# Reading the interface of a minibinder for transcription factor E

The target was transcription factor E from a Candidatus Woesearchaeota archaeon, possibly represented here by one domain. Its binding site was mostly helical, combining an N-terminal stretch with helices farther along the chain, and presented hydrophobic side chains among many lysines and arginines.

Target sequence: MTKKTSKRNRKVRRVKTGIQRLSSKLTQSIVSQSIGEEAMPVVEYLKGKRDISEFQIAKKIRAEVGFVRKMLYALQNHNLVTYFRKKDREKGWYISYWTFNQKGVPELALSIKRNRLQMLKERLKNEQKHEGLFYICPQFCSRMEFEKATEVDFRCPECGKPLQHQDNGKTIERIKENIMEMEQEKAVA

The starting binder had 67 residues and two helices: GGEGEEEGEEEEEERELREELAYELYLAKIMTEILMIDMLFNPFNPEIYAEFKALAEELRAFIREYQ

Structure prediction before any mutation:
Amino acid sequence: MTKKTSKRNRKVRRVKTGIQRLSSKLTQSIVSQSIGEEAMPVVEYLKGKRDISEFQIAKKIRAEVGFVRKMLYALQNHNLVTYFRKKDREKGWYISYWTFNQKGVPELALSIKRNRLQMLKERLKNEQKHEGLFYICPQFCSRMEFEKATEVDFRCPECGKPLQHQDNGKTIERIKENIMEMEQEKAVA
Amino acid sequence: GGEGEEEGEEEEEERELREELAYELYLAKIMTEILMIDMLFNPFNPEIYAEFKALAEELRAFIREYQ
Repeated sequence: MTKKTSKRNRKVRRVKTGIQRLSSKLTQSIVSQSIGEEAMPVVEYLKGKRDISEFQIAKKIRAEVGFVRKMLYALQNHNLVTYFRKKDREKGWYISYWTFNQKGVPELALSIKRNRLQMLKERLKNEQKHEGLFYICPQFCSRMEFEKATEVDFRCPECGKPLQHQDNGKTIERIKENIMEMEQEKAVA
Repeated sequence: GGEGEEEGEEEEEERELREELAYELYLAKIMTEILMIDMLFNPFNPEIYAEFKALAEELRAFIREYQ
């Protein structure tokens, strides 16, 4: 290799390694939020591989085949794996071979985002319904609307400090801005 | 020749790398938005805040590295 080619190849390998680390971190966050951390051994083993039998997965992650099947079906329900069946020449019966579907991950992430946006819109309605009627602990232990604040005599249930009136106008504007910004970029695909 | 074939392979590899990076940056953007919403619900959760900062820093590093 020439000096130029060797230097380029080192840079490309470093970038590829960094991308793989980021991909693993992002995939882990999305899978954990949607299915649960217990699916991660299956996902981590399958990433970068193709057509892996459920028996091989169970062996490699040292788990019961029944547990592995449960995780694979959960992943399939979220379109995170694909599979095919093939008659095994040595065993003479059909075996399912699984492949992680990386292209399903953005759709799952978008589904999580849509759920969060819906929750944020519902919070906006609640903030507007109680506009100017919020009370907050100066230590940020609690936040409640006026009626609940009267139930605790305007004292934080956690630390006992007097609750302070909060004008939630800035909170409302911040929530509106976040919703608008996130919905404006929905056409990117 | 071999020179044209080598350049074609390098350009193809770089194109695939750009596509892979674009995919991960898109996914990272979605996750950053999700974390921003989570911070609005739990503004004093240092773990969520730390995850957001770490993800943003990794994204900036990838952008600088790939130019």

All structures and outcomes here were computed, and no affinity was measured. Each design made one replacement in the baseline, the best binder so far, and succeeded it only if predicted to bind better.

## 1. p.Glu24Val

Glu24, in the binder's first helix, lay against target Leu22 and Ser23 and hydrogen-bonded to the serine. With p.Glu24Val in place, the binder was predicted to outbind the starting design, and it became the baseline.

Valine gave up the hydrogen bond, kept both neighbours and added target Ile19. A compact, uncharged side chain probably suited this largely hydrophobic patch better than a carboxylate, which is costly to remove from water.

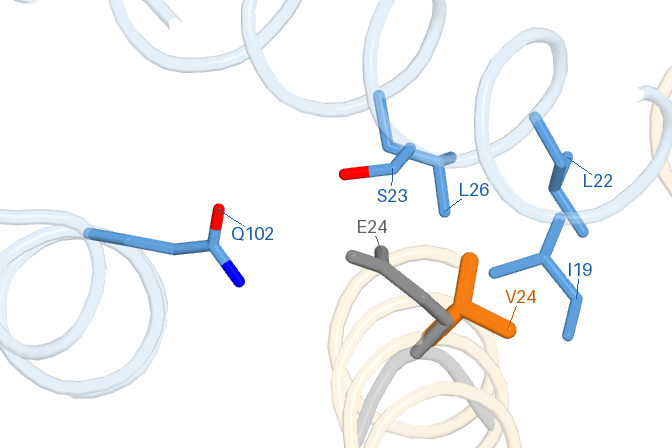
Binder p.Glu24Val near target Ile19, Leu22 and Ser23, with the old side chain gray, the new one orange and target residues blue. Dashes in these pictures mark polar contacts in a single prediction; the text goes by what most predictions agree on, which may be fewer bonds.

## 2. p.Gln67Lys

The binder's last residue, Gln67, made a backbone hydrogen bond with target Lys11. Once p.Gln67Lys was introduced, the modelled binding became neither tighter nor weaker.

Lysine kept that bond, as one would expect of an interaction that needs no particular binder side chain.

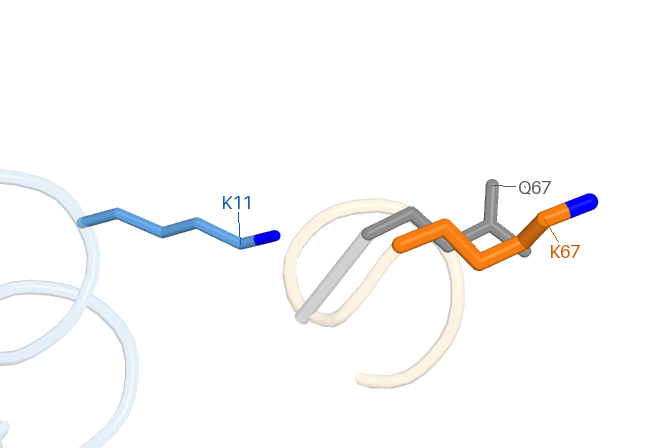
Binder p.Gln67Lys beside target Lys11.

## 3. p.Phe41Met

Phe41, at the far end of the first helix, rested on target Met119, Leu120 and Arg123. Predicted affinity improved with p.Phe41Met, and this design became the baseline.

Methionine retained all three partners and added a backbone hydrogen bond with Arg123, while binder Phe44 reached target Ile136. A flexible hydrophobic chain may have settled here more easily than a rigid ring.

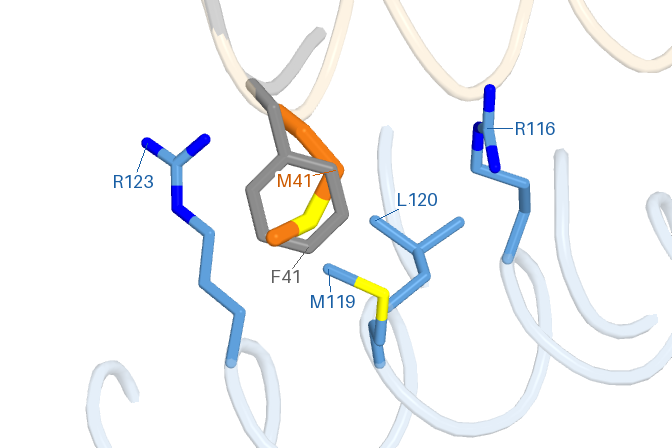
Binder p.Phe41Met with target Arg116, Met119, Leu120 and Arg123.

## 4. p.Glu58Asp

In the binder's second helix, Glu58 touched target Leu22 and formed a salt bridge with target Lys25. The p.Glu58Asp variant was predicted to bind about as well as the baseline.

Aspartate, one carbon shorter, kept the salt bridge but no longer reached Leu22. That contact apparently contributed little.

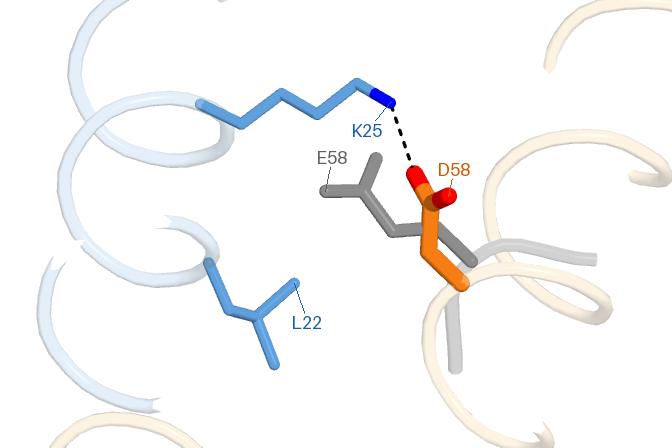
Binder p.Glu58Asp near target Leu22 and Lys25.

## 5. p.Glu13Tyr

Glu13, early in the binder's first helix, leaned on target Val12. Introducing p.Glu13Tyr produced no shift in computed binding.

Tyrosine touched both Val12 and Lys16 of the target. Meanwhile, binder Glu20 traded its contact with target Ile19 for a salt bridge to Lys16. Gains and losses may have cancelled.

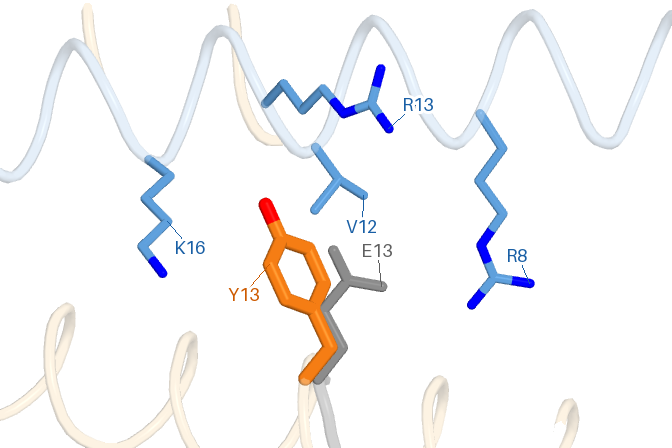
Binder p.Glu13Tyr among target Arg8, Val12, Arg13 and Lys16.

## 6. p.Glu58Trp

The baseline still carried Glu58, against target Leu22 and paired with Lys25. With p.Glu58Trp in place, the binder appeared to match the baseline in predicted affinity.

Tryptophan lost the salt bridge and lay across target Gly18 and Leu22. Either the new packing compensated for the lost charge pair, or neither mattered much.

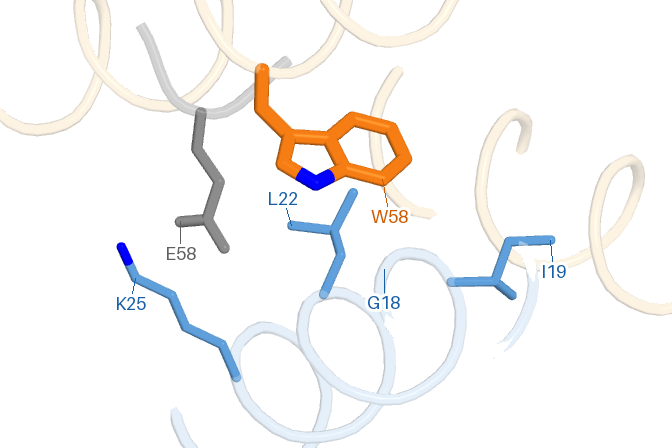
Binder p.Glu58Trp with target Gly18, Ile19, Leu22 and Lys25.

## 7. p.Phe44Gly

Phe44, in the loop between the binder's helices, contacted target Ile136 and Phe140. Once p.Phe44Gly removed the side chain, the binder was predicted to be neither tighter nor weaker.

Glycine made no persistent contact with the target. Losing a whole aromatic ring so cheaply suggested that this loop contact was peripheral.

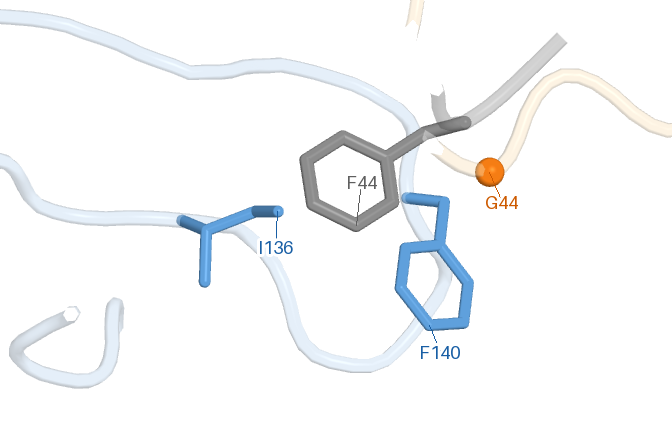
Binder p.Phe44Gly near target Ile136 and Phe140.

## 8. p.Glu58Ala

This replacement trimmed binder Glu58, the partner of target Leu22 and Lys25, to a methyl group. Predicted affinity for p.Glu58Ala was unaltered.

Alanine touched Lys25 without a salt bridge. Nearby, binder Leu59 met target Leu22, and binder Glu65 paired with target Arg21. Since aspartate, tryptophan and alanine all served equally, position 58 seemed to demand no particular size or charge.

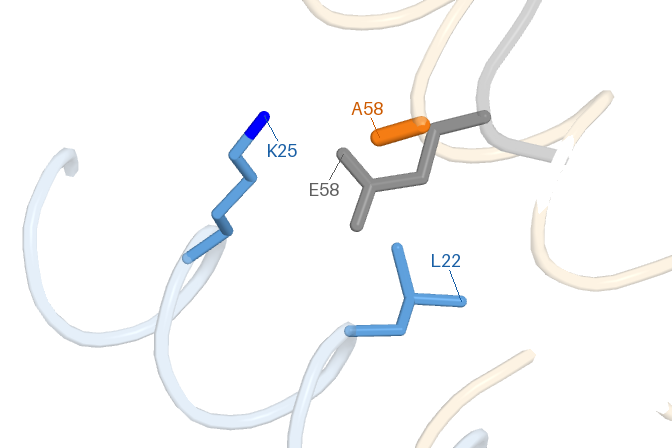
Binder p.Glu58Ala beside target Leu22 and Lys25.

## 9. p.Glu6Leu

Glu6, near the binder's N terminus, only grazed target Thr5. The p.Glu6Leu variant was expected to bind about as avidly as the baseline.

Leucine found no stable partner. A hydrophobic side chain helps binding mainly when it is buried, and this position probably lay too far out.

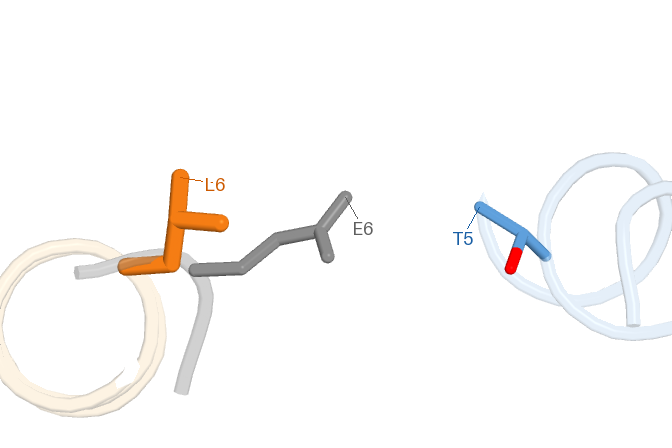
Binder p.Glu6Leu near target Thr5.

## 10. p.Glu20Trp

Glu20, in the binder's first helix, sat against target Ile19. Introducing p.Glu20Trp brought no change in predicted binding.

Tryptophan kept Ile19 and extended to target Gln20. The added contact was with a polar residue, so the ring may have buried little extra hydrophobic surface.

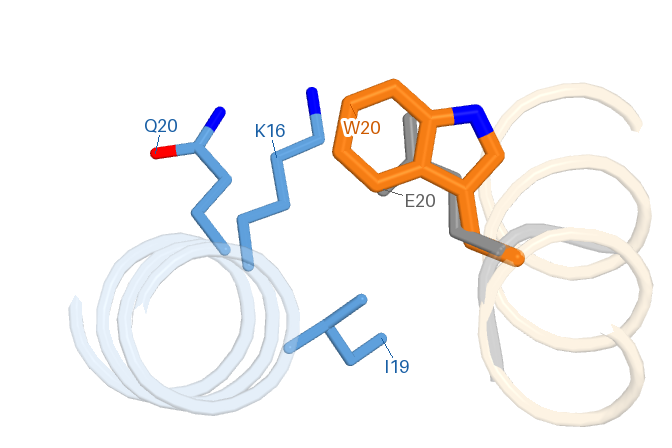
Binder p.Glu20Trp with target Lys16, Ile19 and Gln20.

## 11. p.Met36Asn

Met36, late in the binder's first helix, made only glancing contact with target Asn178. With p.Met36Asn in place, the modelled binder performed on a par with the baseline.

Asparagine stayed just as marginal, although a few contacts shifted elsewhere. With so little engagement, the switch from hydrophobic to polar presumably had little to act on.

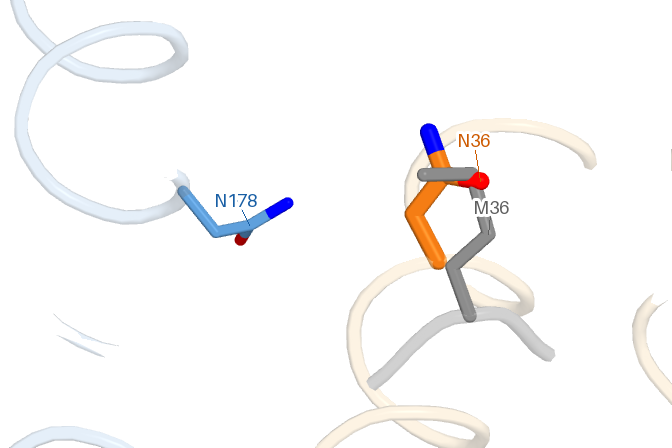
Binder p.Met36Asn near target Asn178.

## 12. p.Phe44His

The binder's loop residue Phe44 still rested on target Ile136 and Phe140. Once p.Phe44His was introduced, computed binding neither strengthened nor weakened.

The smaller, more polar ring kept Phe140 and let go of Ile136. Like glycine, it implied that the Ile136 contact was dispensable, and so an unlikely explanation for the predicted gain from p.Phe41Met.

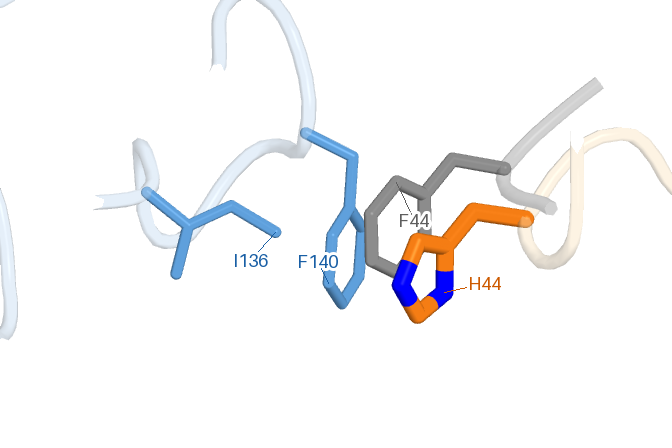
Binder p.Phe44His beside target Ile136 and Phe140.

## 13. p.Val24Thr

Binder Val24 nestled against target Ile19, Leu22 and Ser23. Predicted affinity was unchanged by p.Val24Thr.

Threonine has nearly the shape of valine, with a hydroxyl in place of one methyl, and it kept the same partners. The advantage over glutamate therefore seemed to come from compact shape or absence of charge, and did not require a purely hydrophobic side chain.

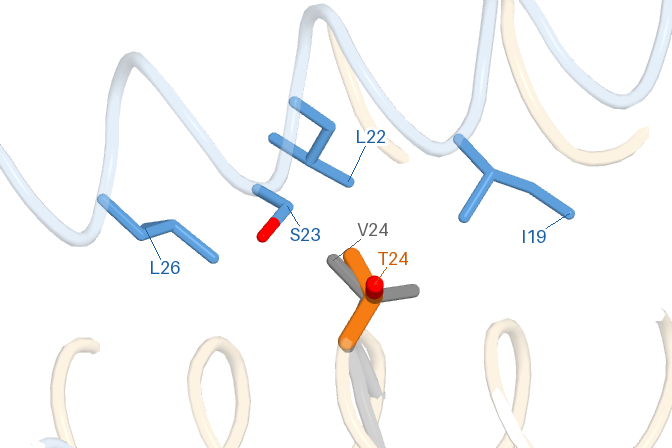
Binder p.Val24Thr with target Ile19, Leu22, Ser23 and Leu26.

## 14. p.Leu27Phe

Leu27, midway along the binder's first helix, bridged target Leu26, Val105 and Pro106. The p.Leu27Phe variant was likely, by prediction, to bind about as well as the baseline.

Phenylalanine kept those neighbours and also reached target Thr27, Ile30 and Ala109. The contacts did not explain why this wider reach brought no benefit; perhaps leucine already filled the space adequately.

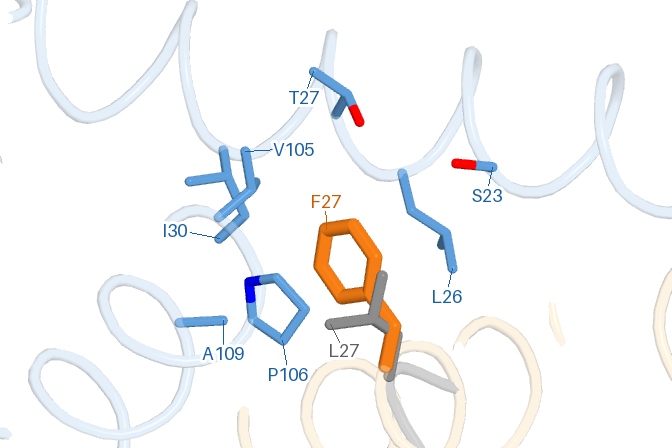
Binder p.Leu27Phe among target Leu26, Thr27, Ile30, Val105, Pro106 and Ala109.

## 15. p.Glu33Lys

Glu33, in the binder's first helix, lay on target Lys113 and Met182, forming a salt bridge with the lysine but sitting close to the like-charged target Glu185. Reversing the charge with p.Glu33Lys left predicted binding where it was.

Lysine kept the packing and paired with Glu185 instead. Between oppositely charged target residues, either sign could find a partner, which probably made this an even trade.

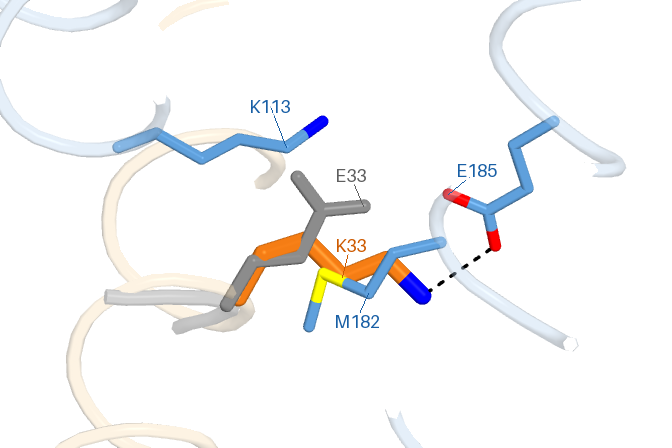
Binder p.Glu33Lys with target Lys113, Met182 and Glu185.

## 16. p.Tyr23Phe

Tyr23, in the binder's first helix, pressed on target Gln102 and Pro106 and hydrogen-bonded to the Gln102 backbone. With p.Tyr23Phe in place, the binder was predicted to equal the baseline.

Phenylalanine lost the hydrogen bond and preserved the ring contacts. The hydroxyl evidently added little, perhaps because water could satisfy the same backbone group.

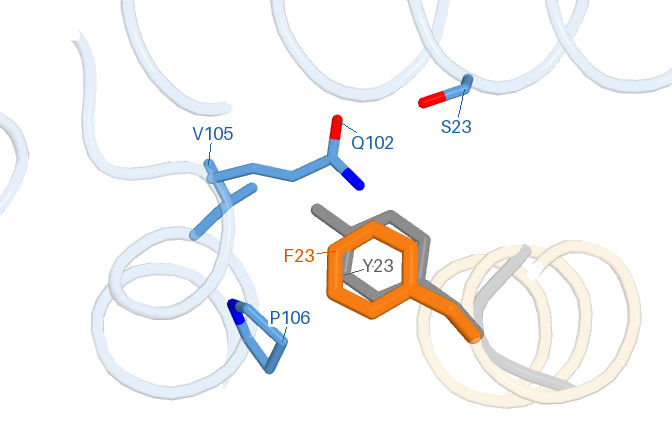
Binder p.Tyr23Phe near target Ser23, Gln102, Val105 and Pro106.

## 17. p.Asp38Glu

Asp38, late in the binder's first helix, lay against target Arg116 and formed a salt bridge with it. Once p.Asp38Glu was introduced, the modelled interaction was neither tighter nor weaker.

Glutamate kept the salt bridge without the close packing. The long, flexible arginine could presumably meet an acid of either length.

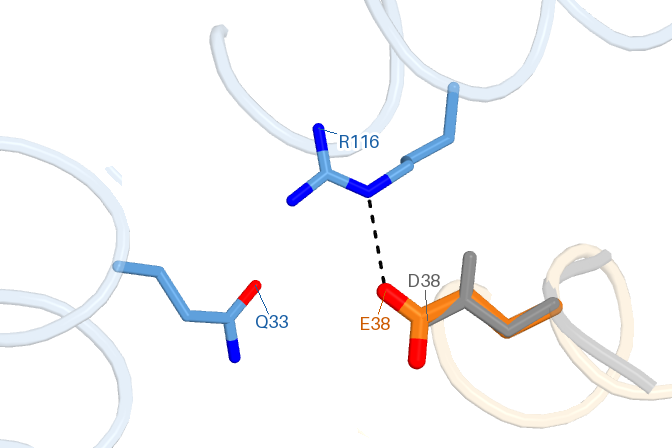
Binder p.Asp38Glu with target Gln33 and Arg116.

## 18. p.Phe62Leu

Phe62, in the binder's second helix, covered target Gly18 and Ile19. Predicted affinity rose with p.Phe62Leu, and this design became the baseline.

Leucine kept both partners, and binder Glu65 came to rest on target Val15. Binder Leu21 and Ile30 also gained contacts, but the same ones had appeared in designs with no predicted benefit. The smaller side chain may have let the helices sit together more comfortably, though the contacts alone did not establish this.

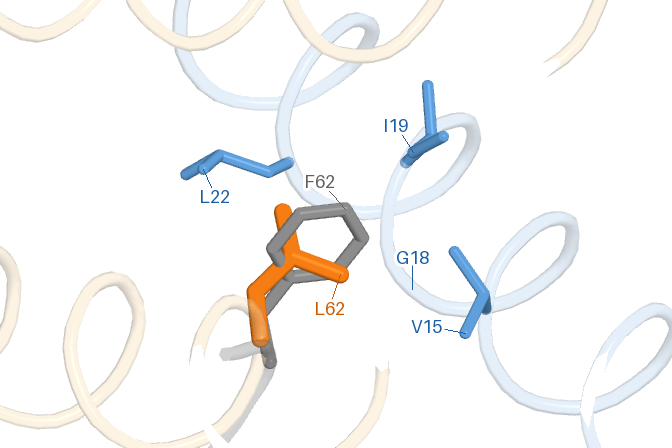
Binder p.Phe62Leu with target Val15, Gly18, Ile19 and Leu22.

## What the target wanted from a binder

The best design combined p.Glu24Val, p.Phe41Met and p.Phe62Leu. It was predicted to bind far better than the starting design, and its interface was modelled with confidence.

Final sequence: GGEGEEEGEEEEEERELREELAYVLYLAKIMTEILMIDMLMNPFNPEIYAEFKALAEELRALIREYQ

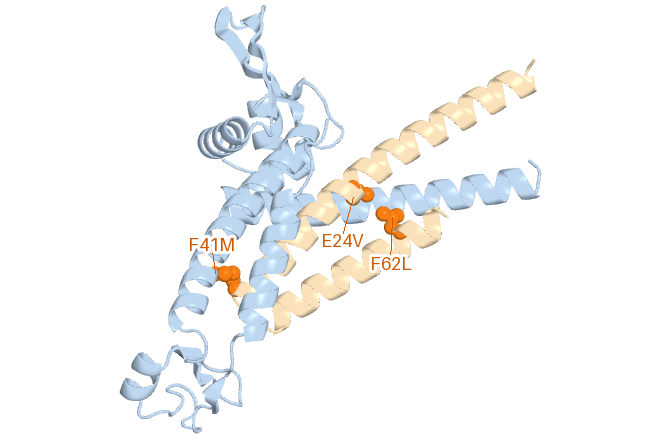
The final complex, with the target pale blue, the binder pale orange and the side chains that differ from the start as orange spheres.

The predictions favored a well-fitting, mostly hydrophobic face along the binder's first helix, supported by the second. They preferred compact, uncharged valine or threonine at binder position 24, against target Ile19, Leu22 and Ser23. They also preferred methionine at 41, against target Met119, Leu120 and Arg123, and leucine at 62, over target Gly18 and Ile19.

Binder position 27 accepted leucine or phenylalanine, and position 23 accepted tyrosine or phenylalanine. Binder Ile30, Met31, Ile34, Ile37 and Leu40 continued the hydrophobic face but were never replaced, so their importance rested on modelled contacts alone. Either acid worked at binder position 38, opposite target Arg116, and either charge at 33. Binder positions 6, 13, 20, 36, 44, 58 and 67 tolerated everything tried.

No replacement was predicted to be worse than its baseline, so the things to avoid were the residues improved upon: glutamate at 24 and phenylalanine at 41 and 62. The predictions gave no reward for adding bulk simply to touch more of the target.